Q: What is the target, and where does the binder sit?

A: It is an HTH iclR-type domain-containing protein from a Chloroflexota bacterium. The site spans helices, a connecting loop and neighbouring strands. Every structure and binding outcome here is computed, not measured.

Q: The target sequence is: MKTKKFENRIMAKLNEIAEIIRREGKISFGKLCVKAHIAPPTLYNYWRAMRDLFNDIDYEGGIFFVKQRGENHE

The starting design, a 92-residue minibinder, is: QTLGELLVDFFDDYFKEFQKNPKLRKDPKARAKFNKKWQKKQIKLMKKYLKKVGKTGLLPLLDGPKPWDAEADIVYELAEAEEEALKKKKKQ

Predicted structure:
């Protein structure tokens, strides 16, 4: 009950962040903080989890972006 | 420059500085100190902004210790309110 409710909130936020990135195609760390309404340390932690959960999203040089096709076939 | 644009630049600066020091990814104490310093910077930036736009009555919202996310919620609501007000002026 309590753990499931917490996990649902986290997954909802992670999905919101991923959707913002997919909609933008690419987005800076700062702009993502503002659009997703999260503080920088929280986004950093979510990015580490998001990378493992959404194989279509990556990060380089201060920019979150949608990976090119074919990178999922490893 | 809108408040939202100011915040984007500020948070991009935060992460740019974060990336310059690999220790911040590995040492939770160093990361906490870095984050506390940058949260204080955001508080100062927001206090300056509220004074500039004549909203000093809102300064108490920034008082007292709180998690950065809780403070950021206040700041983002202010940025959105500013954006809505600017949109209404353009429709005049």
């Amino acid at each position: 009950m309590k753990t499931k409710k917490f996990e649902n909130r986290i997954m909802a936020k992670l999905n919101e962040i991923a959707e913002i990135i997919r909609r933008e195609g690419k987005i800076s760390f700062g702009k993502l903080c503002v659009k997703a309404h999260i503080a920088p340390p929280t986004l950093y932690n979510y990015w580490r989890a998001m990378r493992d959960l959404f194989n279509d999203i990556d990060y380089e040089g201060g920019i979150f972006f949608v990976k090119q096709r074919g990178e999922n076939h490893e | 420059q809108t408040l939202g644009e100011l915040l984007v630049d500020f948070f991009d600066d935060y992460f740019k500085e974060f990336q310059k020091n690999p220790k911040l990814r590995k040492d939770p104490k160093a990361r906490a100190k870095f984050n506390k310093k940058w949260q204080k910077k955001q508080i100062k930036l927001m206090k300056k902004y509220l004074k500039k736009v004549g909203k000093t009555g809102l300064l108490p919202l920034l008082d007292g210790p709180k998690p950065w996310d809780a403070e950021a919620d206040i700041v983002y609501e202010l940025a959105e309110a500013e954006e809505e007000a600017l949109k209404k002026k353009k429709k005049q």

How do they meet?

A: The binder's first helix lays Val8, Phe11, Tyr14, Phe15 and Phe18 across a largely nonpolar target surface that includes Phe29, Val34, Pro40 and Tyr44. Its third helix reaches the target's Pro41. Its fifth brings Trp68, Asp69, Tyr76 and Glu80 to the target stretch from Cys33 to Thr42.

Q: Is the binder variant p.Tyr14Phe/p.Phe18Trp/p.Arg31Met predicted to bind more tightly than the start?

A: No, less tightly. Phe14 still rests on the target's Phe29 and Pro40, and Trp18 on its Tyr44, while Met31 loses arginine's faint touch on Tyr44. So little changes that the contacts do not explain the decline.

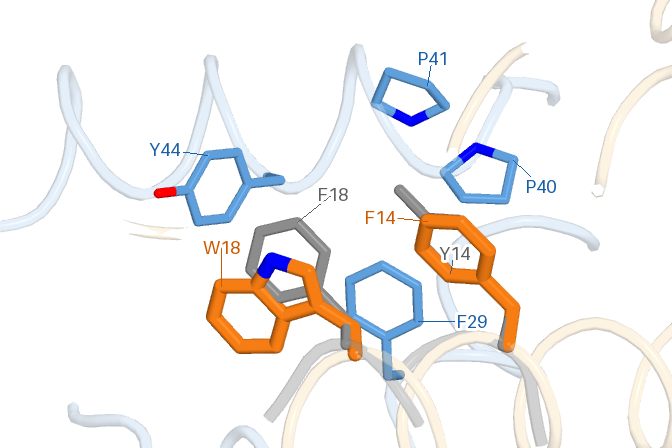
The p.Tyr14Phe and p.Phe18Trp substitutions near target Phe29, Pro40, Pro41 and Tyr44, with old side chains gray, new ones orange and target residues blue. These views use one predicted model apiece and draw its polar contacts as dashes; the text follows the consensus of the predictions, so the two can differ.

Q: Does p.Tyr14Ser/p.Arg31Leu improve predicted binding over the start?

A: No, it is a large regression, with no reliable placement on the target. Serine is probably too small to cover the target's Phe29 and Pro40 as Tyr14 does, though losing the binder's Arg31 may contribute.

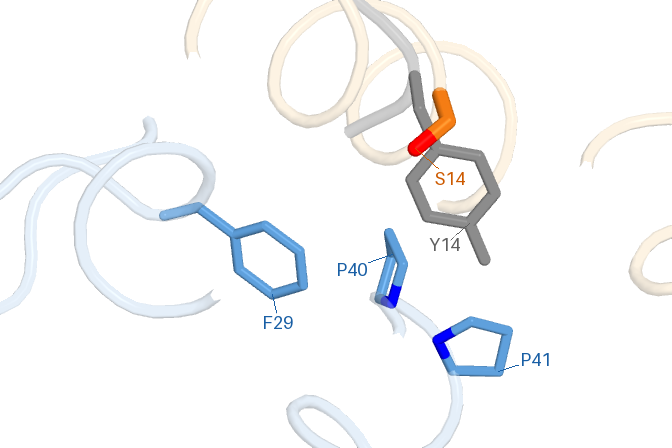
The p.Tyr14Ser substitution near target Phe29, Pro40 and Pro41.

Q: Is p.Tyr14Phe/p.Phe15Leu predicted to bind more strongly?

A: No, it appears weaker than the start. Phe14 trades the target's Phe29 for Pro41 while keeping Pro40, and Leu15 trades Tyr59 for Tyr44 while keeping Phe29. The binder's Tyr76 also loses its hydrogen bond to the target's Cys33 backbone. Both variants with Phe14 fare worse, hinting that tyrosine's hydroxyl is useful, but neither isolates it.

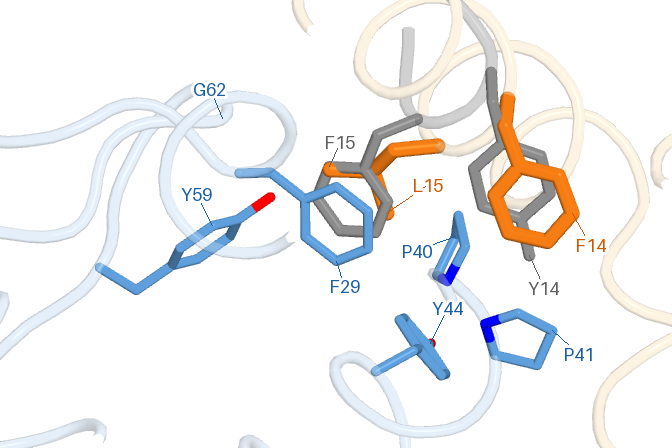
The p.Phe15Leu and p.Tyr14Phe substitutions near target Phe29, Pro40, Pro41, Tyr44 and Tyr59.

Q: Does p.Asn35Asp/p.Glu80Asp bind more tightly in the prediction?

A: No, about as tightly, so the starting design stays. Asp35 lies against the target's Pro41, as asparagine does. The shorter Asp80 keeps the hydrogen bond to the target's His37 but no longer packs against it. The binder's Arg31 gains a bond to the Pro41 backbone, and its Arg25 and Tyr76 add packing, without a net benefit.

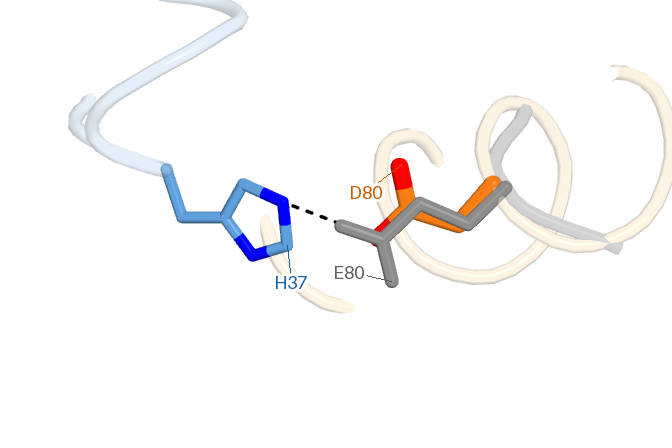
The p.Glu80Asp substitution beside target His37.

Q: Is p.Phe18Leu/p.Asn35His/p.Glu80Pro a predicted improvement?

A: No, a regression from the start. Leu18 and His35 still meet the target's Tyr44 and Pro41, respectively, but Pro80 lets go of His37. The binder shifts, its Asp69 loses hydrogen bonds to the target's Ala39 and Thr42, and its Tyr76 loses the one to Cys33. Proline lacks a backbone amide hydrogen and may distort the fifth helix, which carries all these lost bonds.

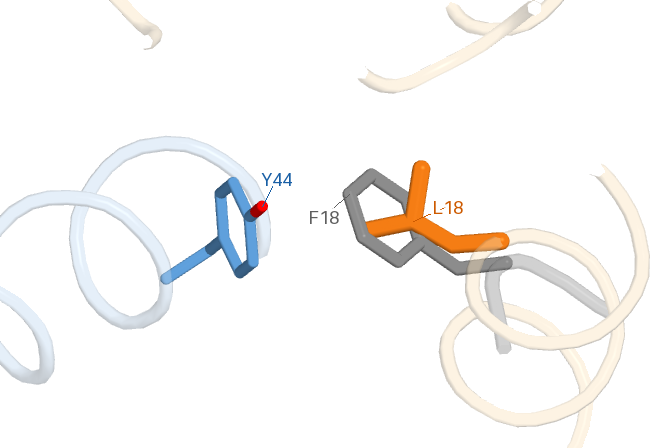
The p.Phe18Leu substitution beside target Tyr44.

Q: Is p.Tyr14Arg/p.Phe18Tyr expected to bind more strongly?

A: No, it appears far weaker than the start, and its position is uncertain. Arginine puts a charge where the binder's Tyr14 covers the target's nonpolar Phe29 and Pro40. That seems more disruptive than adding a hydroxyl to the ring facing Tyr44, though the two effects cannot be separated.

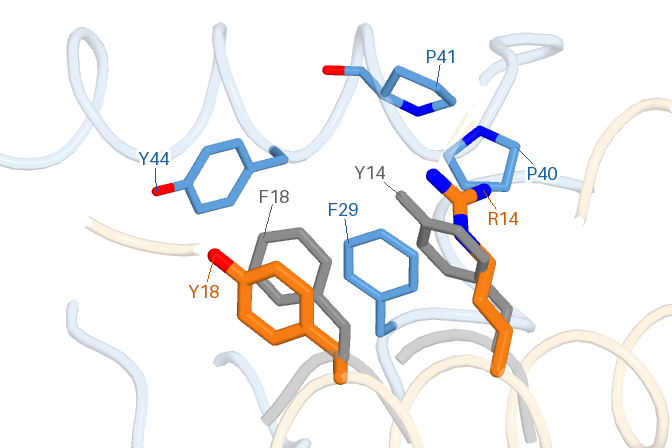
The p.Tyr14Arg and p.Phe18Tyr substitutions, overlaid on the earlier design's pose, near target Phe29, Pro40, Pro41 and Tyr44.

Q: Does p.Phe15Met/p.Gln19Met/p.Glu80Asp bind more tightly in the model?

A: Yes, more tightly, and it becomes the best design so far, with all three substitutions carried forward. Met15 keeps phenylalanine's contacts with the target's Phe29 and Tyr59 and adds Tyr44. Its flexible, unbranched chain may fit among these rings better than phenylalanine or leucine, though it cannot be credited alone. Met19 has no lasting target contact, where glutamine grazes Tyr59 and Gly62, and Asp80 still bonds to His37. The binder's Arg25 gains contact with Tyr44, while its Tyr76 loses the Cys33 bond.

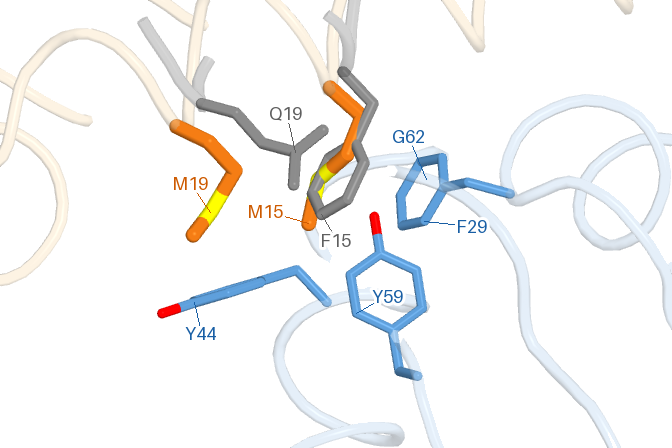
The p.Phe15Met and p.Gln19Met substitutions near target Phe29, Tyr44, Tyr59 and Gly62.

Q: Does p.Leu7Tyr/p.Asp69Gln improve predicted binding over that design?

A: No, it is a regression. Tyr7, like leucine, only brushes the target's Val34. Gln69 loses aspartate's hydrogen bond to the target's Thr42, and the binder's Trp68 comes away from Ala39, Pro40 and Pro41. The short, charged aspartate may help hold its bulky neighbour against the target.

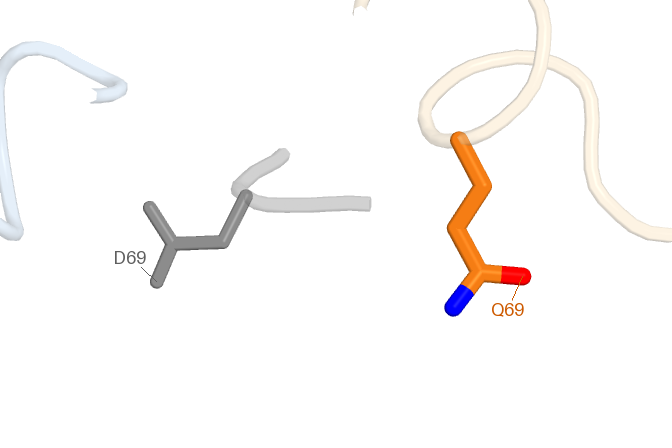
The p.Asp69Gln substitution, with the old binder overlaid on the new pose and no target residue close enough to draw.

Q: Is p.Phe11Asn/p.Phe18Trp/p.Arg25Asn predicted to bind more strongly?

A: No, it appears much weaker than the best design so far, with no convincing docked arrangement. The binder's Phe11 covers the target's Gly30, Cys33, Val34 and Pro40, a patch that small, polar asparagine probably cannot fill. The other two substitutions both alter residues that lean on the target's Tyr44 and may add to the loss.

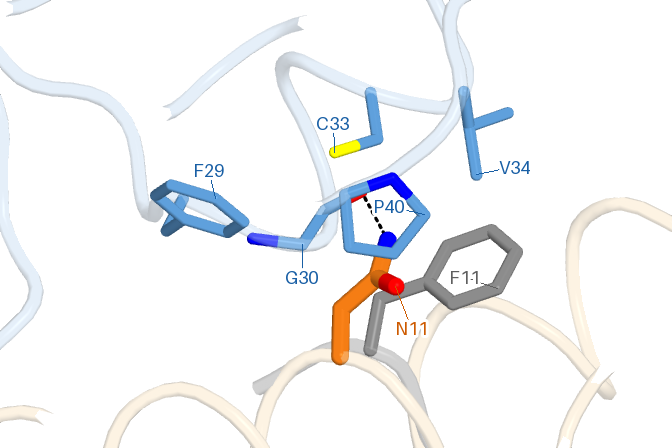
The p.Phe11Asn substitution near target Phe29, Gly30, Cys33, Val34 and Pro40.

Q: Does p.Gly4Lys/p.Glu71Leu give tighter predicted binding?

A: Yes, tighter, and both substitutions join the best design so far. Glycine hardly reaches the target's Val34, whereas Lys4 packs against it, plausibly through the hydrocarbon part of its side chain. Lysine also suits a helix better. Position 71 has no stable target contact before or after, so any effect there is probably indirect. The binder's Ala72 now meets the target's Ala39 and its Tyr76 regains the Cys33 bond, although its Arg31 comes near the target's Arg48, another positive charge.

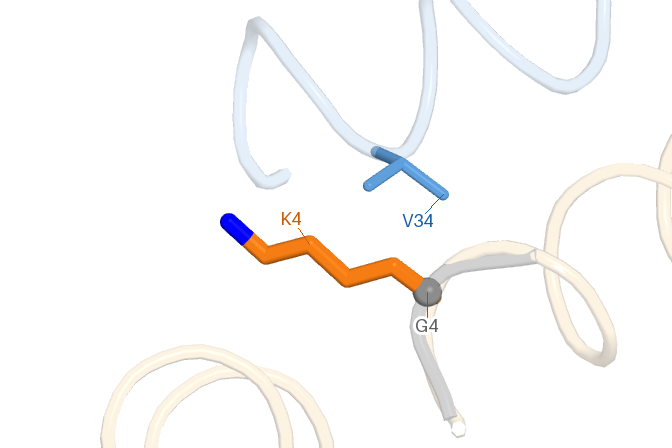
The p.Gly4Lys substitution beside target Val34.

Q: Is p.Phe11Lys/p.Met15Asp/p.Tyr76Asn a predicted improvement on that?

A: No, a severe regression, and the binder has no dependable placement. Two charges replace the nonpolar side chains that cover the target's Phe29, Val34 and Pro40. Asparagine also replaces the binder's Tyr76, which bonds to the target's Cys33 and Ile38 backbones and packs against Val34, His37 and Ile38. Any of these could be costly.

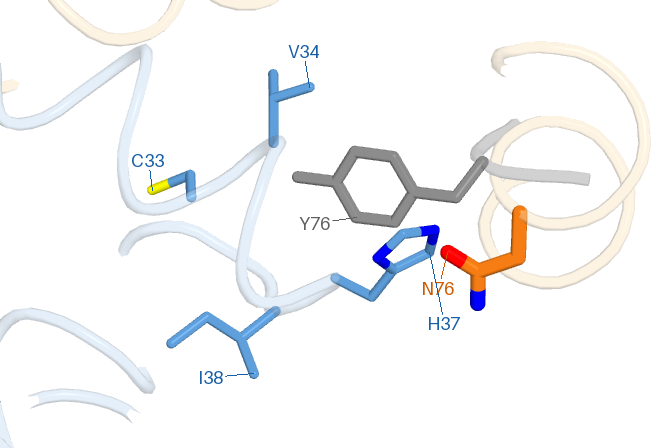
The p.Tyr76Asn substitution, overlaid on the earlier design's pose, near target Cys33, Val34, His37 and Ile38.

Q: Is p.Leu7Met/p.Val8Ala expected to bind more strongly?

A: No, it appears weaker than the best design so far. Met7 remains marginal to the target's Val34. Val8 touches the target's Gly30, Lys31 and Val34, but Ala8 reaches only Lys31. The binder's Phe11 also loses the target's Gly30, and its Tyr14 loses Phe29. Thinner packing seems to outweigh the gains, which include a bond from the binder's Asp12 to the Phe29 backbone.

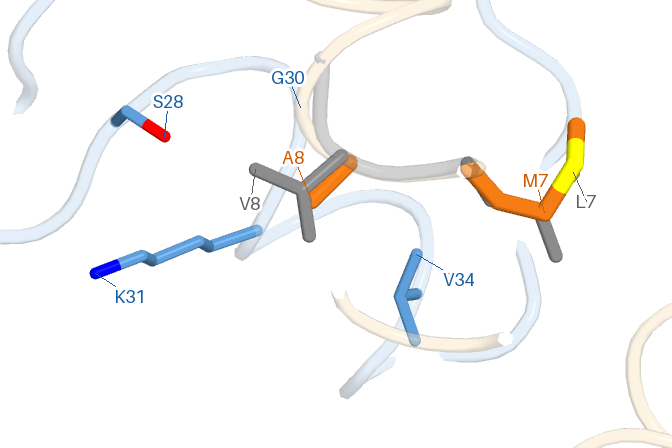
The p.Val8Ala and p.Leu7Met substitutions near target Ser28, Gly30, Lys31 and Val34.

Q: Does p.Leu7Ala/p.Phe11Trp/p.Asp80Gly bind more tightly in the prediction?

A: No, less tightly than the best design so far. Ala7 stays peripheral, and Trp11 keeps the target's Cys33, Val34 and Pro40 but misses Gly30. Gly80 gives up the bond to the target's His37, which the binder's Asp73 takes over. The binder's Asp69 loses its Thr42 bond, and its Tyr76 loses the Cys33 bond and Val34 contact. A bulkier ring or a helix loosened by glycine could each be responsible.

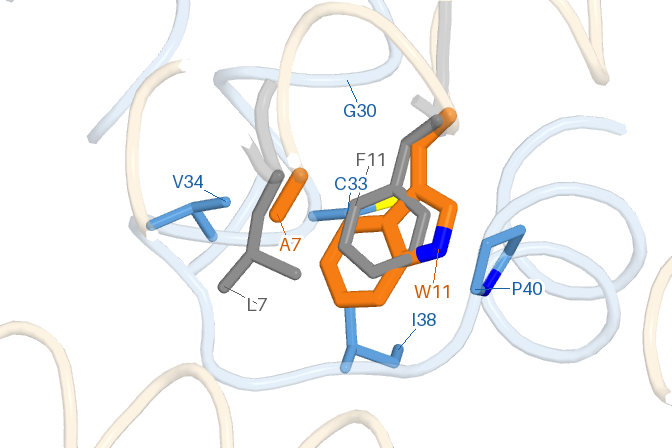
The p.Phe11Trp and p.Leu7Ala substitutions near target Gly30, Cys33, Val34, Ile38 and Pro40.

Q: Does p.Asn35Asp/p.Leu78Ile improve predicted binding?

A: Yes, it is an improvement, and both substitutions enter the best design so far. Asp35 keeps asparagine's contact with the target's Pro41, and position 78 makes no lasting target contact either way. The binder's Arg31 gains hydrogen bonds to the target's Pro41 backbone and Asn45, while its Phe11 loses Gly30. Aspartate, one helical turn away, may orient that arginine. However, p.Asn35Asp brings no net gain when paired with p.Glu80Asp in the starting design, so any benefit seems to depend on context.

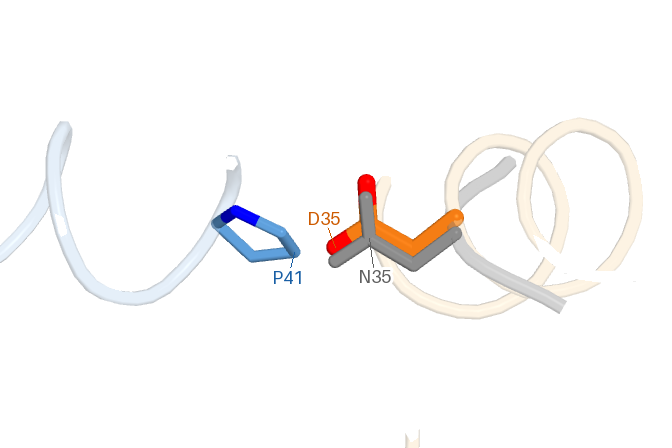
The p.Asn35Asp substitution beside target Pro41.

Q: Is p.Phe11Val/p.Phe18Gly predicted to bind more strongly than that design?

A: No, it appears far weaker, with no trustworthy model of the complex. Valine is nonpolar but probably too short to span the target's Cys33, Val34 and Pro40. Glycine removes the ring that meets the target's Tyr44 and may also destabilize the binder's first helix.

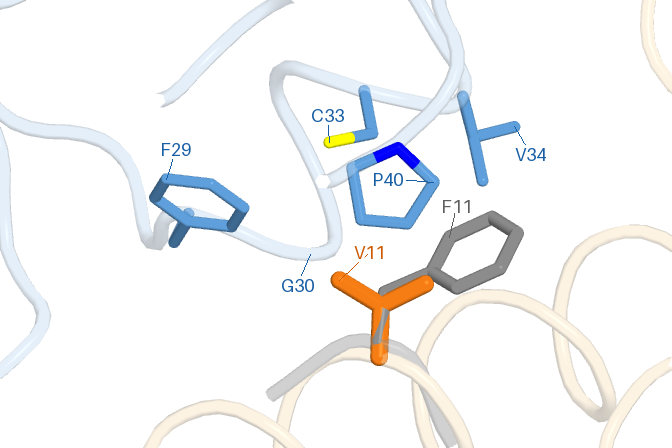
The p.Phe11Val substitution near target Phe29, Gly30, Cys33, Val34 and Pro40.

Q: Does p.Lys4Gly/p.Asp35Asn give tighter predicted binding?

A: No, it is less tight than the best design so far. Gly4 only skims the target's Val34. Asn35 still meets the target's Pro41, but the binder's Arg31 loses its bond to that backbone. The binder's Met15 and Arg25 also lose the target's Tyr59 and Tyr44, respectively. Since Leu71 and Ile78 remain, this double reversal suggests that Lys4, Asp35 or both contribute.

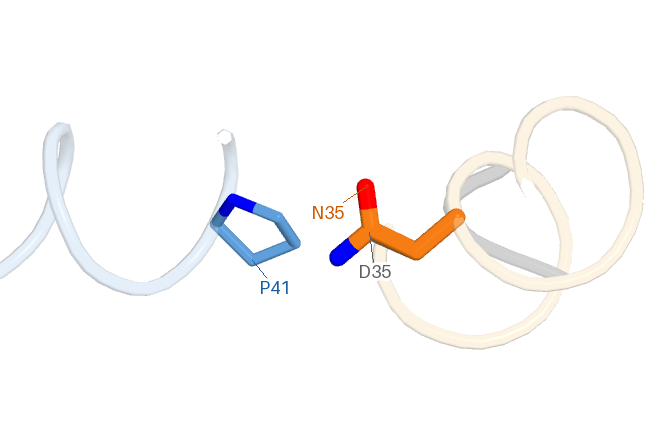
The p.Asp35Asn substitution beside target Pro41.

Q: Which design is best overall?

A: The one carrying p.Gly4Lys/p.Phe15Met/p.Gln19Met/p.Asn35Asp/p.Glu71Leu/p.Leu78Ile/p.Glu80Asp. It is predicted to bind far better than the start, with a confidently modelled interface. Its sequence is: QTLKELLVDFFDDYMKEFMKNPKLRKDPKARAKFDKKWQKKQIKLMKKYLKKVGKTGLLPLLDGPKPWDALADIVYEIADAEEEALKKKKKQ

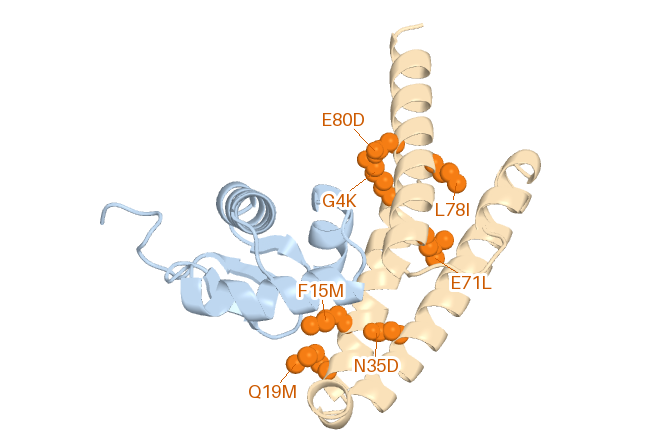
The whole final complex, with the target pale blue, the binder pale orange and side chains that differ from the start as orange spheres.

Q: What does this target want from a binder?

A: The predictions favor broad nonpolar coverage from the binder's first helix: phenylalanine at 11 and tyrosine at 14 over the target's Pro40, valine at 8 and lysine at 4 against Val34, flexible methionine at 15 among the aromatic rings, and phenylalanine at 18 on Tyr44. In the fifth helix they favor keeping Trp68 over the target's two prolines and Tyr76 along its loop.

Around that core, the favored design has hydrogen bonds from Asp12 to the target's Ser28 and Gly30, from Asp69 to Thr42, from Asp80 to His37, and from Arg31, supported perhaps by Asp35, to Pro41 and Asn45. Because substitutions come in groups, these individual preferences are inferences, and Asp12 and Trp68 are never varied.

The predictions argue most strongly against small or charged residues at binder positions 11 and 14. They also discourage shrinking Val8, replacing Asp69 with glutamine, and putting glycine or proline at position 80.